A binder for this site must cover a helix face rich in aromatic and aliphatic side chains while satisfying the charges around it and the polar groups of a neighboring strand and loop. The target is an SMI1/KNR4 family protein from Sulfoacidibacillus ferrooxidans, possibly one domain of it, and the binder is a nanobody. All structures, and every reported gain or loss, are computational estimates rather than measurements.

Target sequence: MMGGRDDFMEKEQFAKLLGYPSFYQLQNASTYSLLDMDSSYYITPTQQGWVVWCDAEEQMNQTNMVIFSTQREARFYLHALVKELQ

Starting nanobody: QVQLVESGGGSVQAGGSLRLSCAASGSISDFEGMAWFRQAPGKGREGVAVIFDRPYYADAVKGRFTISQDNAKNTLYLQMNSLKPEDTAMYYCAALGRTDDGWDSSPLDELEYWGQGTQVTVSS

The two are predicted to dock like this:
């Protein structure tokens, strides 16, 4: 469980907590990615499960970060999160 | 064609409770999973709770909200306790249909169903 009073975290710290030695390696390990407007979303396998996360400028925004047991669950969540409803 | 209809929204004072319902026109046991999302005016959509074999919750609602299903009534619920002004949003129900294609190959846009939303307003 990550988060705190600000829901933000340094990119390299975020990668390390998910079991990757760097943010670059975390990003490159993604098995699914989606660009929505100005945001890049990723689904990355980790020892904790399939993480849905969004790339950010300086610090990671963890508001919509969730870890799922399967990639299909993560894909549904991510697709639903960014789907146009109008 | 499956239709989802949310209800149970309304206005409540901070600290109050509401229960949202999402009635499905078909059997919800035929869905692989269901979810609640929310969106406040001028903000991006947020995941609230998702239920597959087990529930998943956003950190902001853990311990306060509970997602559940009643298969006999074909209804998904969201019990919202200890409501805060920041919970003010339009709440949407979503569902994912089942497929036999395996976990990586599903055309999700053809298997997703959405309700039209129900408004929750929490005043201080």
């Amino acid at each position: 469980m990550m988060g705190g009073r600000d829901d933000f975290m340094e990119k390299e710290q975020f990668a390390k907590l998910l079991g990757y030695p760097s943010f670059y390696q975390l990003q490159n390990a993604s098995t699914y990615s989606l660009l929505d407007m100005d945001s890049s979303y990723y689904i990355t396998p980790t020892q904790q499960g399939w993480v849905v996360w969004c790339d950010a400028e300086e610090q990671m925004n963890q508001t919509n970060m969730v870890i799922f047991s399967t990639q299909r669950e993560a894909r549904f969540y991510l697709h639903a999160l960014v789907k146009e409803l109008q | 064609q499956v239709q989802l209809v949310e209800s149970g929204g309304g206005s409540v004072q901070a600290g109050g409770s509401l229960r949202l319902s999402c009635a499905a026109s078909g059997s919800i046991s035929d869905f692989e999973g269901m979810a609640w999302f929310r969106q406040a005016p001028g903000k991006g959509r947020e995941g609230v709770a998702v239920i597959f074999d087990r529930p998943y919750y956003a950190d902001a609602v853990k311990g306060r909200f509970t997602i559940s299903q009643d298969n006999a009534k074909n209804t998904l619920y969201l019990q919202m306790n200890s409501l805060k002004p920041e919970d003010t949003a339009m709440y949407y129900c979503a569902a994912l249909g089942r497929t036999d294609d395996g976990w990586d190959s599903s055309p999700l846009d053809e298997l997703e169903y959405w309700g039209q939303g129900t408004q929750v307003t929490v005043s201080s």

Residues are numbered sequentially along each chain, not by an antibody scheme. The nanobody starts with both framework residues and its CDR loops against the target. Each round mutates the best nanobody so far, called the parent, and is compared with it.

Problem: What happens with Tyr56 to Asn in CDR2, plus Thr99 to Trp, Asp104 to His and Asp109 to Leu in CDR3?

Solution: Predicted binding is reduced, so the parent stays. Tyr56 lies against target Val66, Ile67 and Phe68 and hydrogen-bonds to Ser69 and Glu73. The shorter Asn only grazes that strand and loses the bonds, a plausible cost. Trp99 gains target Phe76, but His104 and Leu109 find no lasting partner, and the pose shifts.

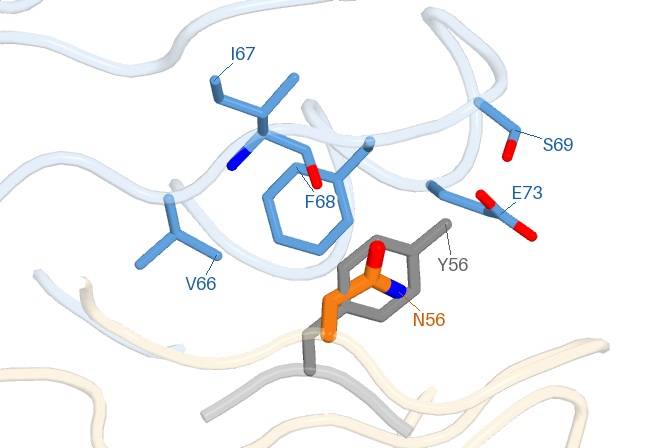
Tyr56 to Asn beside target Val66, Ile67, Phe68, Ser69 and Glu73, with the old side chain gray, the new one orange and target residues blue. Throughout, dashed lines are the polar contacts of just the one model drawn; the text follows the consensus of the predictions, so the two can differ.

Problem: How does the parent respond to Ala35 to Gly, Tyr56 to Leu, Ala94 to Leu and Leu108 to Arg?

Solution: Computed binding goes down sharply, and no reliable pose emerges. In the parent, Ala35 touches target Phe76 and Leu108 rests on Arg75 and His79. Gly removes a side chain, Arg may bring like charges together, and Leu56 cannot reproduce tyrosine's hydroxyl bonds. Any of these could contribute.

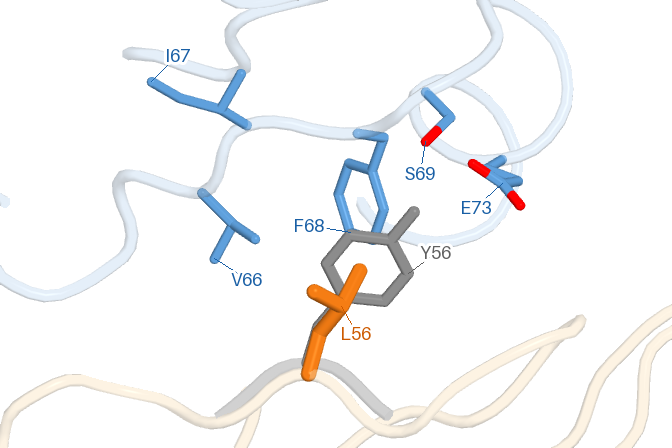
Tyr56 to Leu, laid onto the parent's pose, near target Phe68, Ser69 and Glu73.

Problem: Do Gly97 to Asp and Asp104 to Glu, both in CDR3, help or hurt?

Solution: The pair is predicted to destabilize the complex. Asp97, like Gly, only brushes target Arg72. Glu104 gains a hydrogen bond to target Arg75 involving backbone, and binder Asp109 gains a salt bridge to target Lys83. These added contacts do not explain the decline.

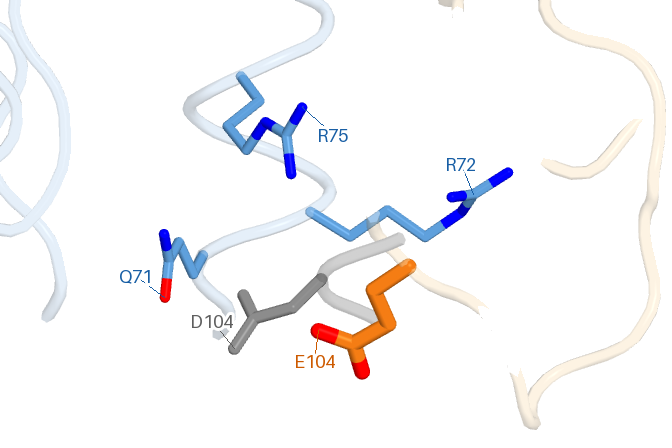
Asp104 to Glu near target Gln71, Arg72 and Arg75.

Problem: What follows from Ala35 to Val in CDR1 and Asp59 to Asn in CDR2?

Solution: Predicted binding is improved, and this variant becomes the parent. Asp59 has no lasting contact, whereas Asn59 hydrogen-bonds to the backbone of target Gln62, packs against Gln62 and Thr63, and pairs backbones with Met65. An amide can donate a hydrogen bond where a carboxylate cannot, which may suit this loop. Val35 gives up contact with target Phe76, though its own effect is not isolated.

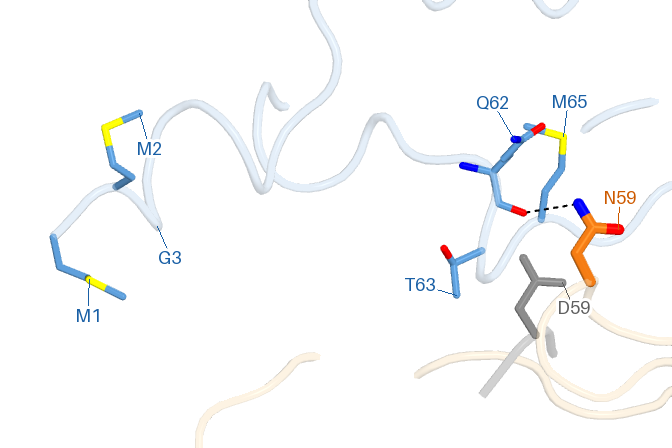
Asp59 to Asn beside target Gln62, Thr63 and Met65.

Problem: Where do Arg54 to Leu, Asn59 to Pro, Gly102 to Asp and Ser105 to Val lead?

Solution: Computed binding goes down, and the nanobody docks differently. Leu54 loses arginine's hydrogen bond to target Ser69. Pro59, which has no amide hydrogen to donate, leaves the Gln62 loop for target Val82. Asp102 stays unengaged and Val105 skims target Arg75, so the lost CDR2 bonds seem the likelier cause.

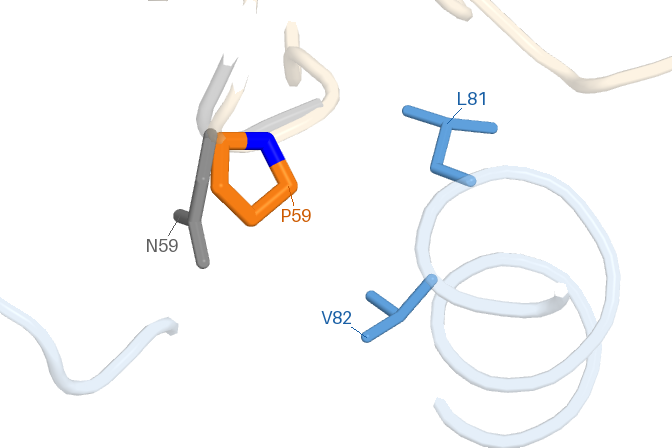
Asn59 to Pro near target Leu81 and Val82, with the parent laid onto the new pose.

Problem: What about Arg54 to Leu, Asn59 to Thr, Arg98 to Trp and Gly102 to Tyr?

Solution: This set is predicted to destabilize the complex. Thr59 keeps the hydrogen bonds to target Gln62 and Met65 but not the packing, and Leu54 again loses target Ser69. The new aromatics offer little in return: Trp98 grazes target Phe76, and Tyr102 makes no lasting contact.

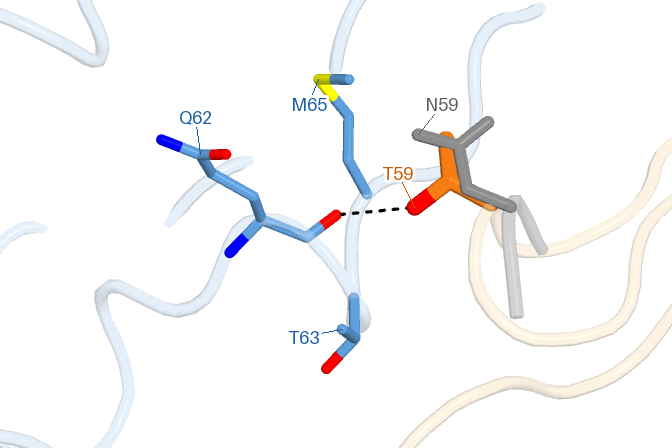
Asn59 to Thr beside target Gln62, Thr63 and Met65.

Problem: How does CDR2 fare with Tyr56 to His and Asn59 to Arg?

Solution: Predicted binding is reduced. In a different pose, His56 rests on target Phe68 and Tyr77 without bonding to Ser69 or Glu73, and Arg59 abandons the target's Gln62 loop. The smaller ring and the longer, charged side chain apparently fail to preserve the parent's polar fit.

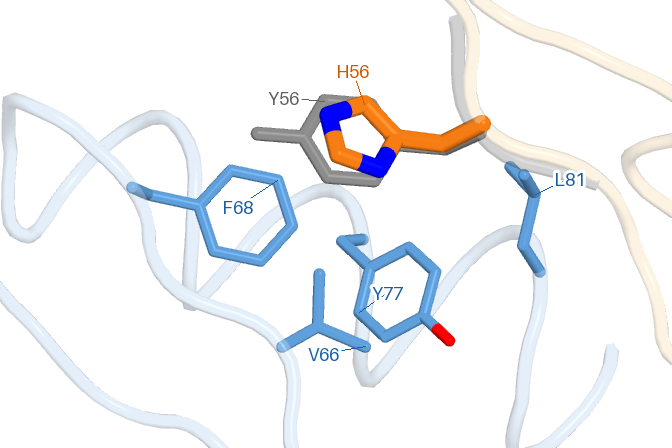
Tyr56 to His near target Phe68 and Tyr77, with the parent laid onto the new pose.

Problem: What is the effect of Tyr56 to Arg with Ser106 to Tyr?

Solution: Computed binding goes down steeply, leaving the placement uncertain. Arg could in principle pair with target Glu73, but it lacks the ring that covers Ile67 and Phe68. Tyr106 adds bulk where Ser only brushes target His79. Either might be responsible.

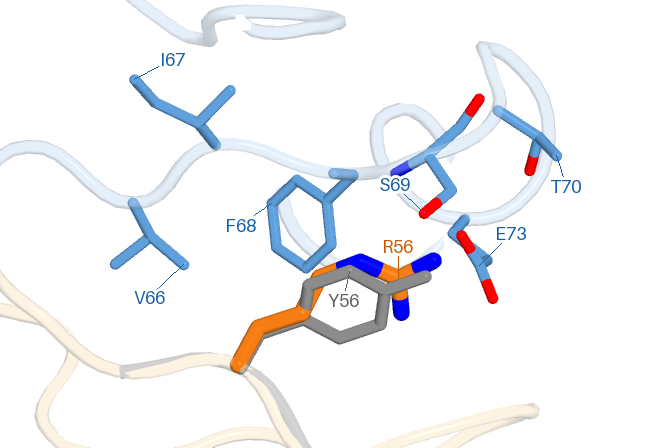
Tyr56 to Arg, laid onto the parent's pose, near target Ile67, Phe68, Ser69 and Glu73.

Problem: What comes of Ala58 to Tyr in CDR2, with Gly102 to Leu, Trp103 to Phe and Ser106 to Ala in CDR3?

Solution: The complex is predicted to be greatly destabilized, with no trustworthy pose. Ala58 sits against target Asn64, where a large ring may not fit. The three CDR3 positions have little target contact in the parent, although changing them could reshape the loop.

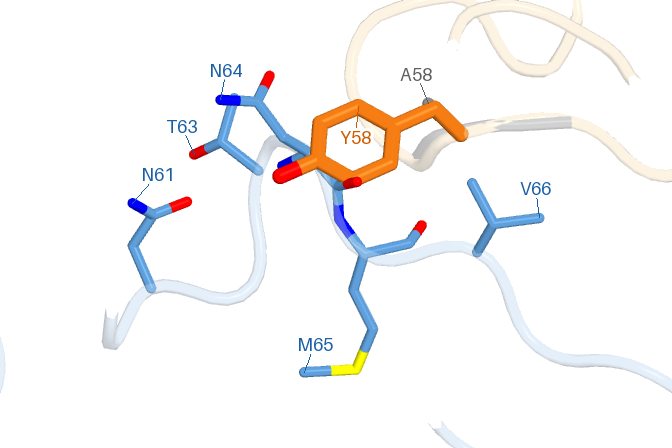
Ala58 to Tyr, laid onto the parent's pose, near target Thr63, Asn64 and Met65.

Problem: How do Tyr56 to Leu, Ala58 to Arg, Leu96 to Ser and Asp109 to Asn perform together?

Solution: Predicted binding is much reduced, and the docking is unresolved. The set removes Tyr56's hydroxyl, may crowd target Asn64, shrinks a side chain resting on target Phe76 and removes a negative charge near target Lys83. Their costs cannot be separated.

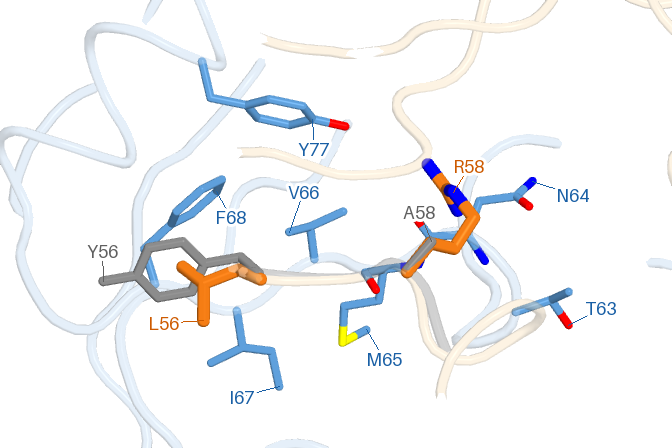
Tyr56 to Leu and Ala58 to Arg, laid onto the parent's pose, near target Asn64, Val66 and Phe68.

Problem: What results from Glu32 to Ala, Tyr56 to Arg, Asn59 to Asp and Pro107 to Arg?

Solution: Computed binding goes far down, without a dependable pose. Ala32 cannot form glutamate's salt bridge with target Arg72, both CDR2 mutations replace well-connected residues, and Arg107 puts a charge where Pro touches target Phe76 and His79. Several losses probably add up.

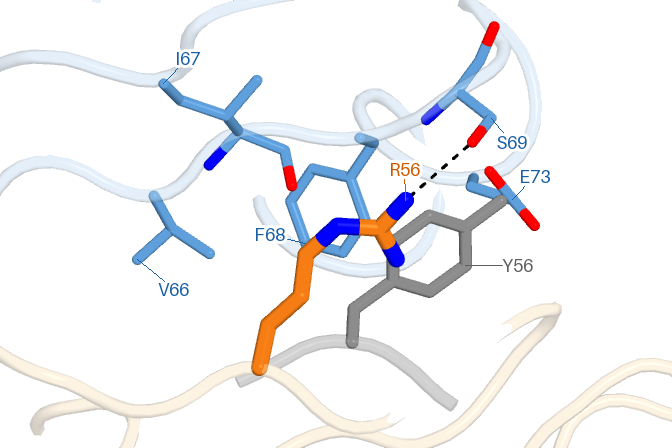
Tyr56 to Arg near target Ile67, Phe68, Ser69 and Glu73.

Problem: Is the parent better or worse with Val50 to Phe and Pro107 to Ser?

Solution: The pair is predicted to destabilize the complex severely, and no convincing arrangement appears. Val50 already nestles against target Phe68 and Tyr77, so Phe may overfill the space. Ser107 also replaces a rigid residue touching target Phe76 and His79, which leaves the blame uncertain.

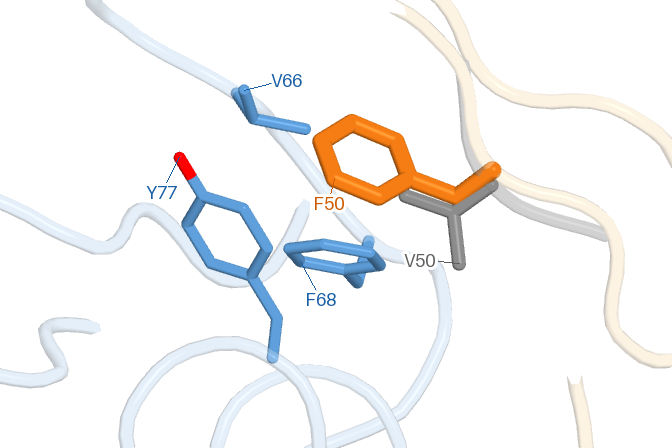
Val50 to Phe near target Val66, Phe68 and Tyr77.

Problem: What do Tyr57 to Leu and Ser105 to Tyr do?

Solution: Predicted binding is reduced. Position 57 only skims target Met65 and Val66 with either side chain, and Tyr105 just reaches target Arg72. Framework Arg45 loses its packing against target Leu85, but the contacts offer no clear explanation.

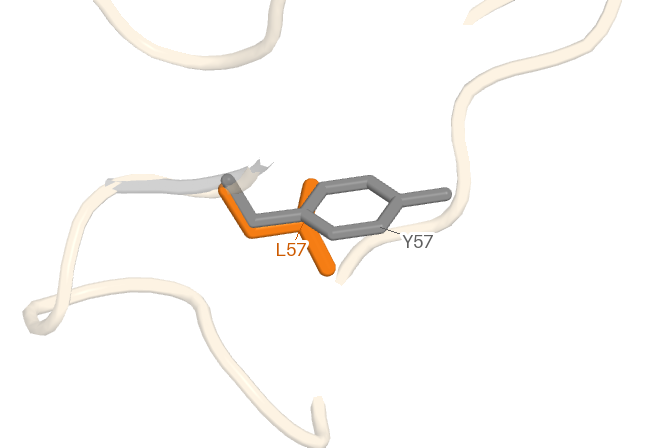
Tyr57 to Leu, with no target residue close enough to be drawn.

Problem: How does CDR3 respond to Leu96 to Ser and Ser105 to Phe?

Solution: Computed binding goes down markedly. Ser96 still touches target Phe76 but offers less nonpolar surface, and Phe105 only grazes target Arg75. Binder Glu32 and Pro107 lose Phe76 while Val35 and Val50 gain it, suggesting a less favorable rearrangement around that ring.

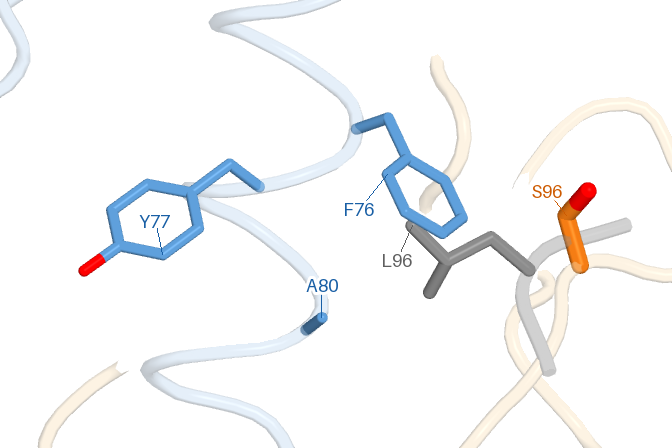
Leu96 to Ser near target Phe76, Tyr77 and Ala80.

Problem: What happens with Pro55 to Thr, Gly102 to Asp, Ser106 to Thr and Pro107 to Gln?

Solution: These mutations are predicted to stabilize the complex, and all four pass into the new parent. None of the new residues touches the target steadily, and Gln107 gives up proline's contact with target Phe76 and His79. Replacing two prolines and a glycine may let the loops settle differently, but their contacts do not explain the gain.

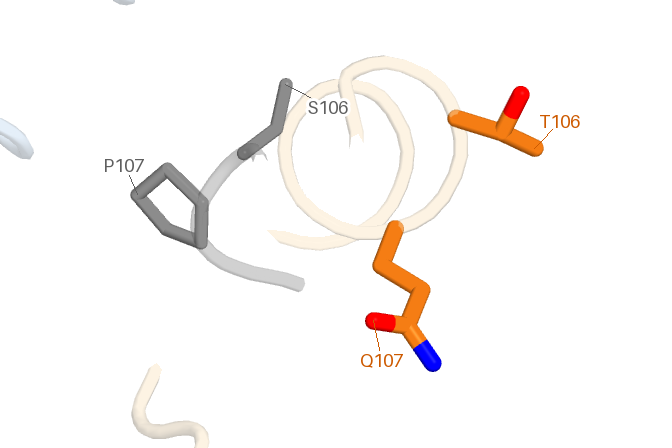
Pro107 to Gln and Ser106 to Thr, with the parent laid onto the new pose and no target residue close enough to be drawn.

Problem: What follows from Phe52 to Leu, Tyr56 to Gln, Asn59 to Leu and Leu96 to Met?

Solution: Predicted binding is greatly reduced, so the parent stays. Leu52 keeps target Glu73 but loses Phe68 and Phe76. Gln56 and Leu59 retain only glancing contacts and none of their predecessors' hydrogen bonds. Met96 still meets target Phe76, pointing to CDR2 as the probable source of the loss.

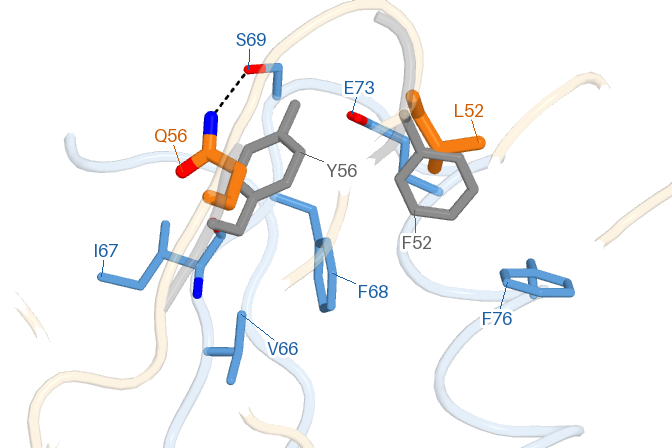
Tyr56 to Gln and Phe52 to Leu near target Phe68, Ser69, Glu73 and Phe76.

The best design carries Ala35 to Val, Pro55 to Thr, Asp59 to Asn, Gly102 to Asp, Ser106 to Thr and Pro107 to Gln. Its interface is modelled with confidence, and its predicted binding is much improved over the start.

Final nanobody: QVQLVESGGGSVQAGGSLRLSCAASGSISDFEGMVWFRQAPGKGREGVAVIFDRTYYANAVKGRFTISQDNAKNTLYLQMNSLKPEDTAMYYCAALGRTDDDWDSTQLDELEYWGQGTQVTVSS

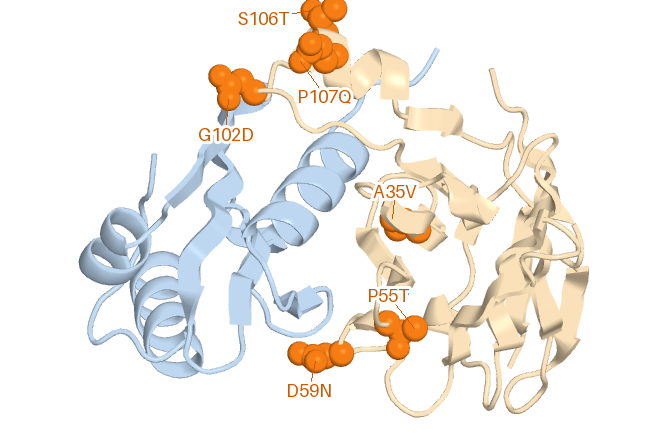
The whole final complex, target pale blue and binder pale orange, with side chains that differ from the start as orange spheres.

The predictions favor a nonpolar center with well-matched polar edges. Binder Val35, Phe37, Val50, Phe52, Leu96, Trp103 and Leu108 cover the patch around target Phe68, Phe76 and Tyr77. At its margins, binder Glu32 and Glu112 pair with target Arg72 and Lys83, while Arg45 and Trp114 hold the region from target Ala80 to Leu85.

In CDR2, the predictions favor Tyr56, whose ring packs on the target strand while its hydroxyl bonds near Ser69 and Glu73. They also favor Arg54 beside target Ser69, a small residue at 58, and neutral, hydrogen-bonding Asn59 against the target's Gln62 loop. They argue against replacing Tyr56, enlarging Val50 or Ala58, shrinking Leu96 to Ser, or adding aromatic bulk to CDR3 positions that scarcely reach the target. Because every round combines mutations, these preferences remain inferences.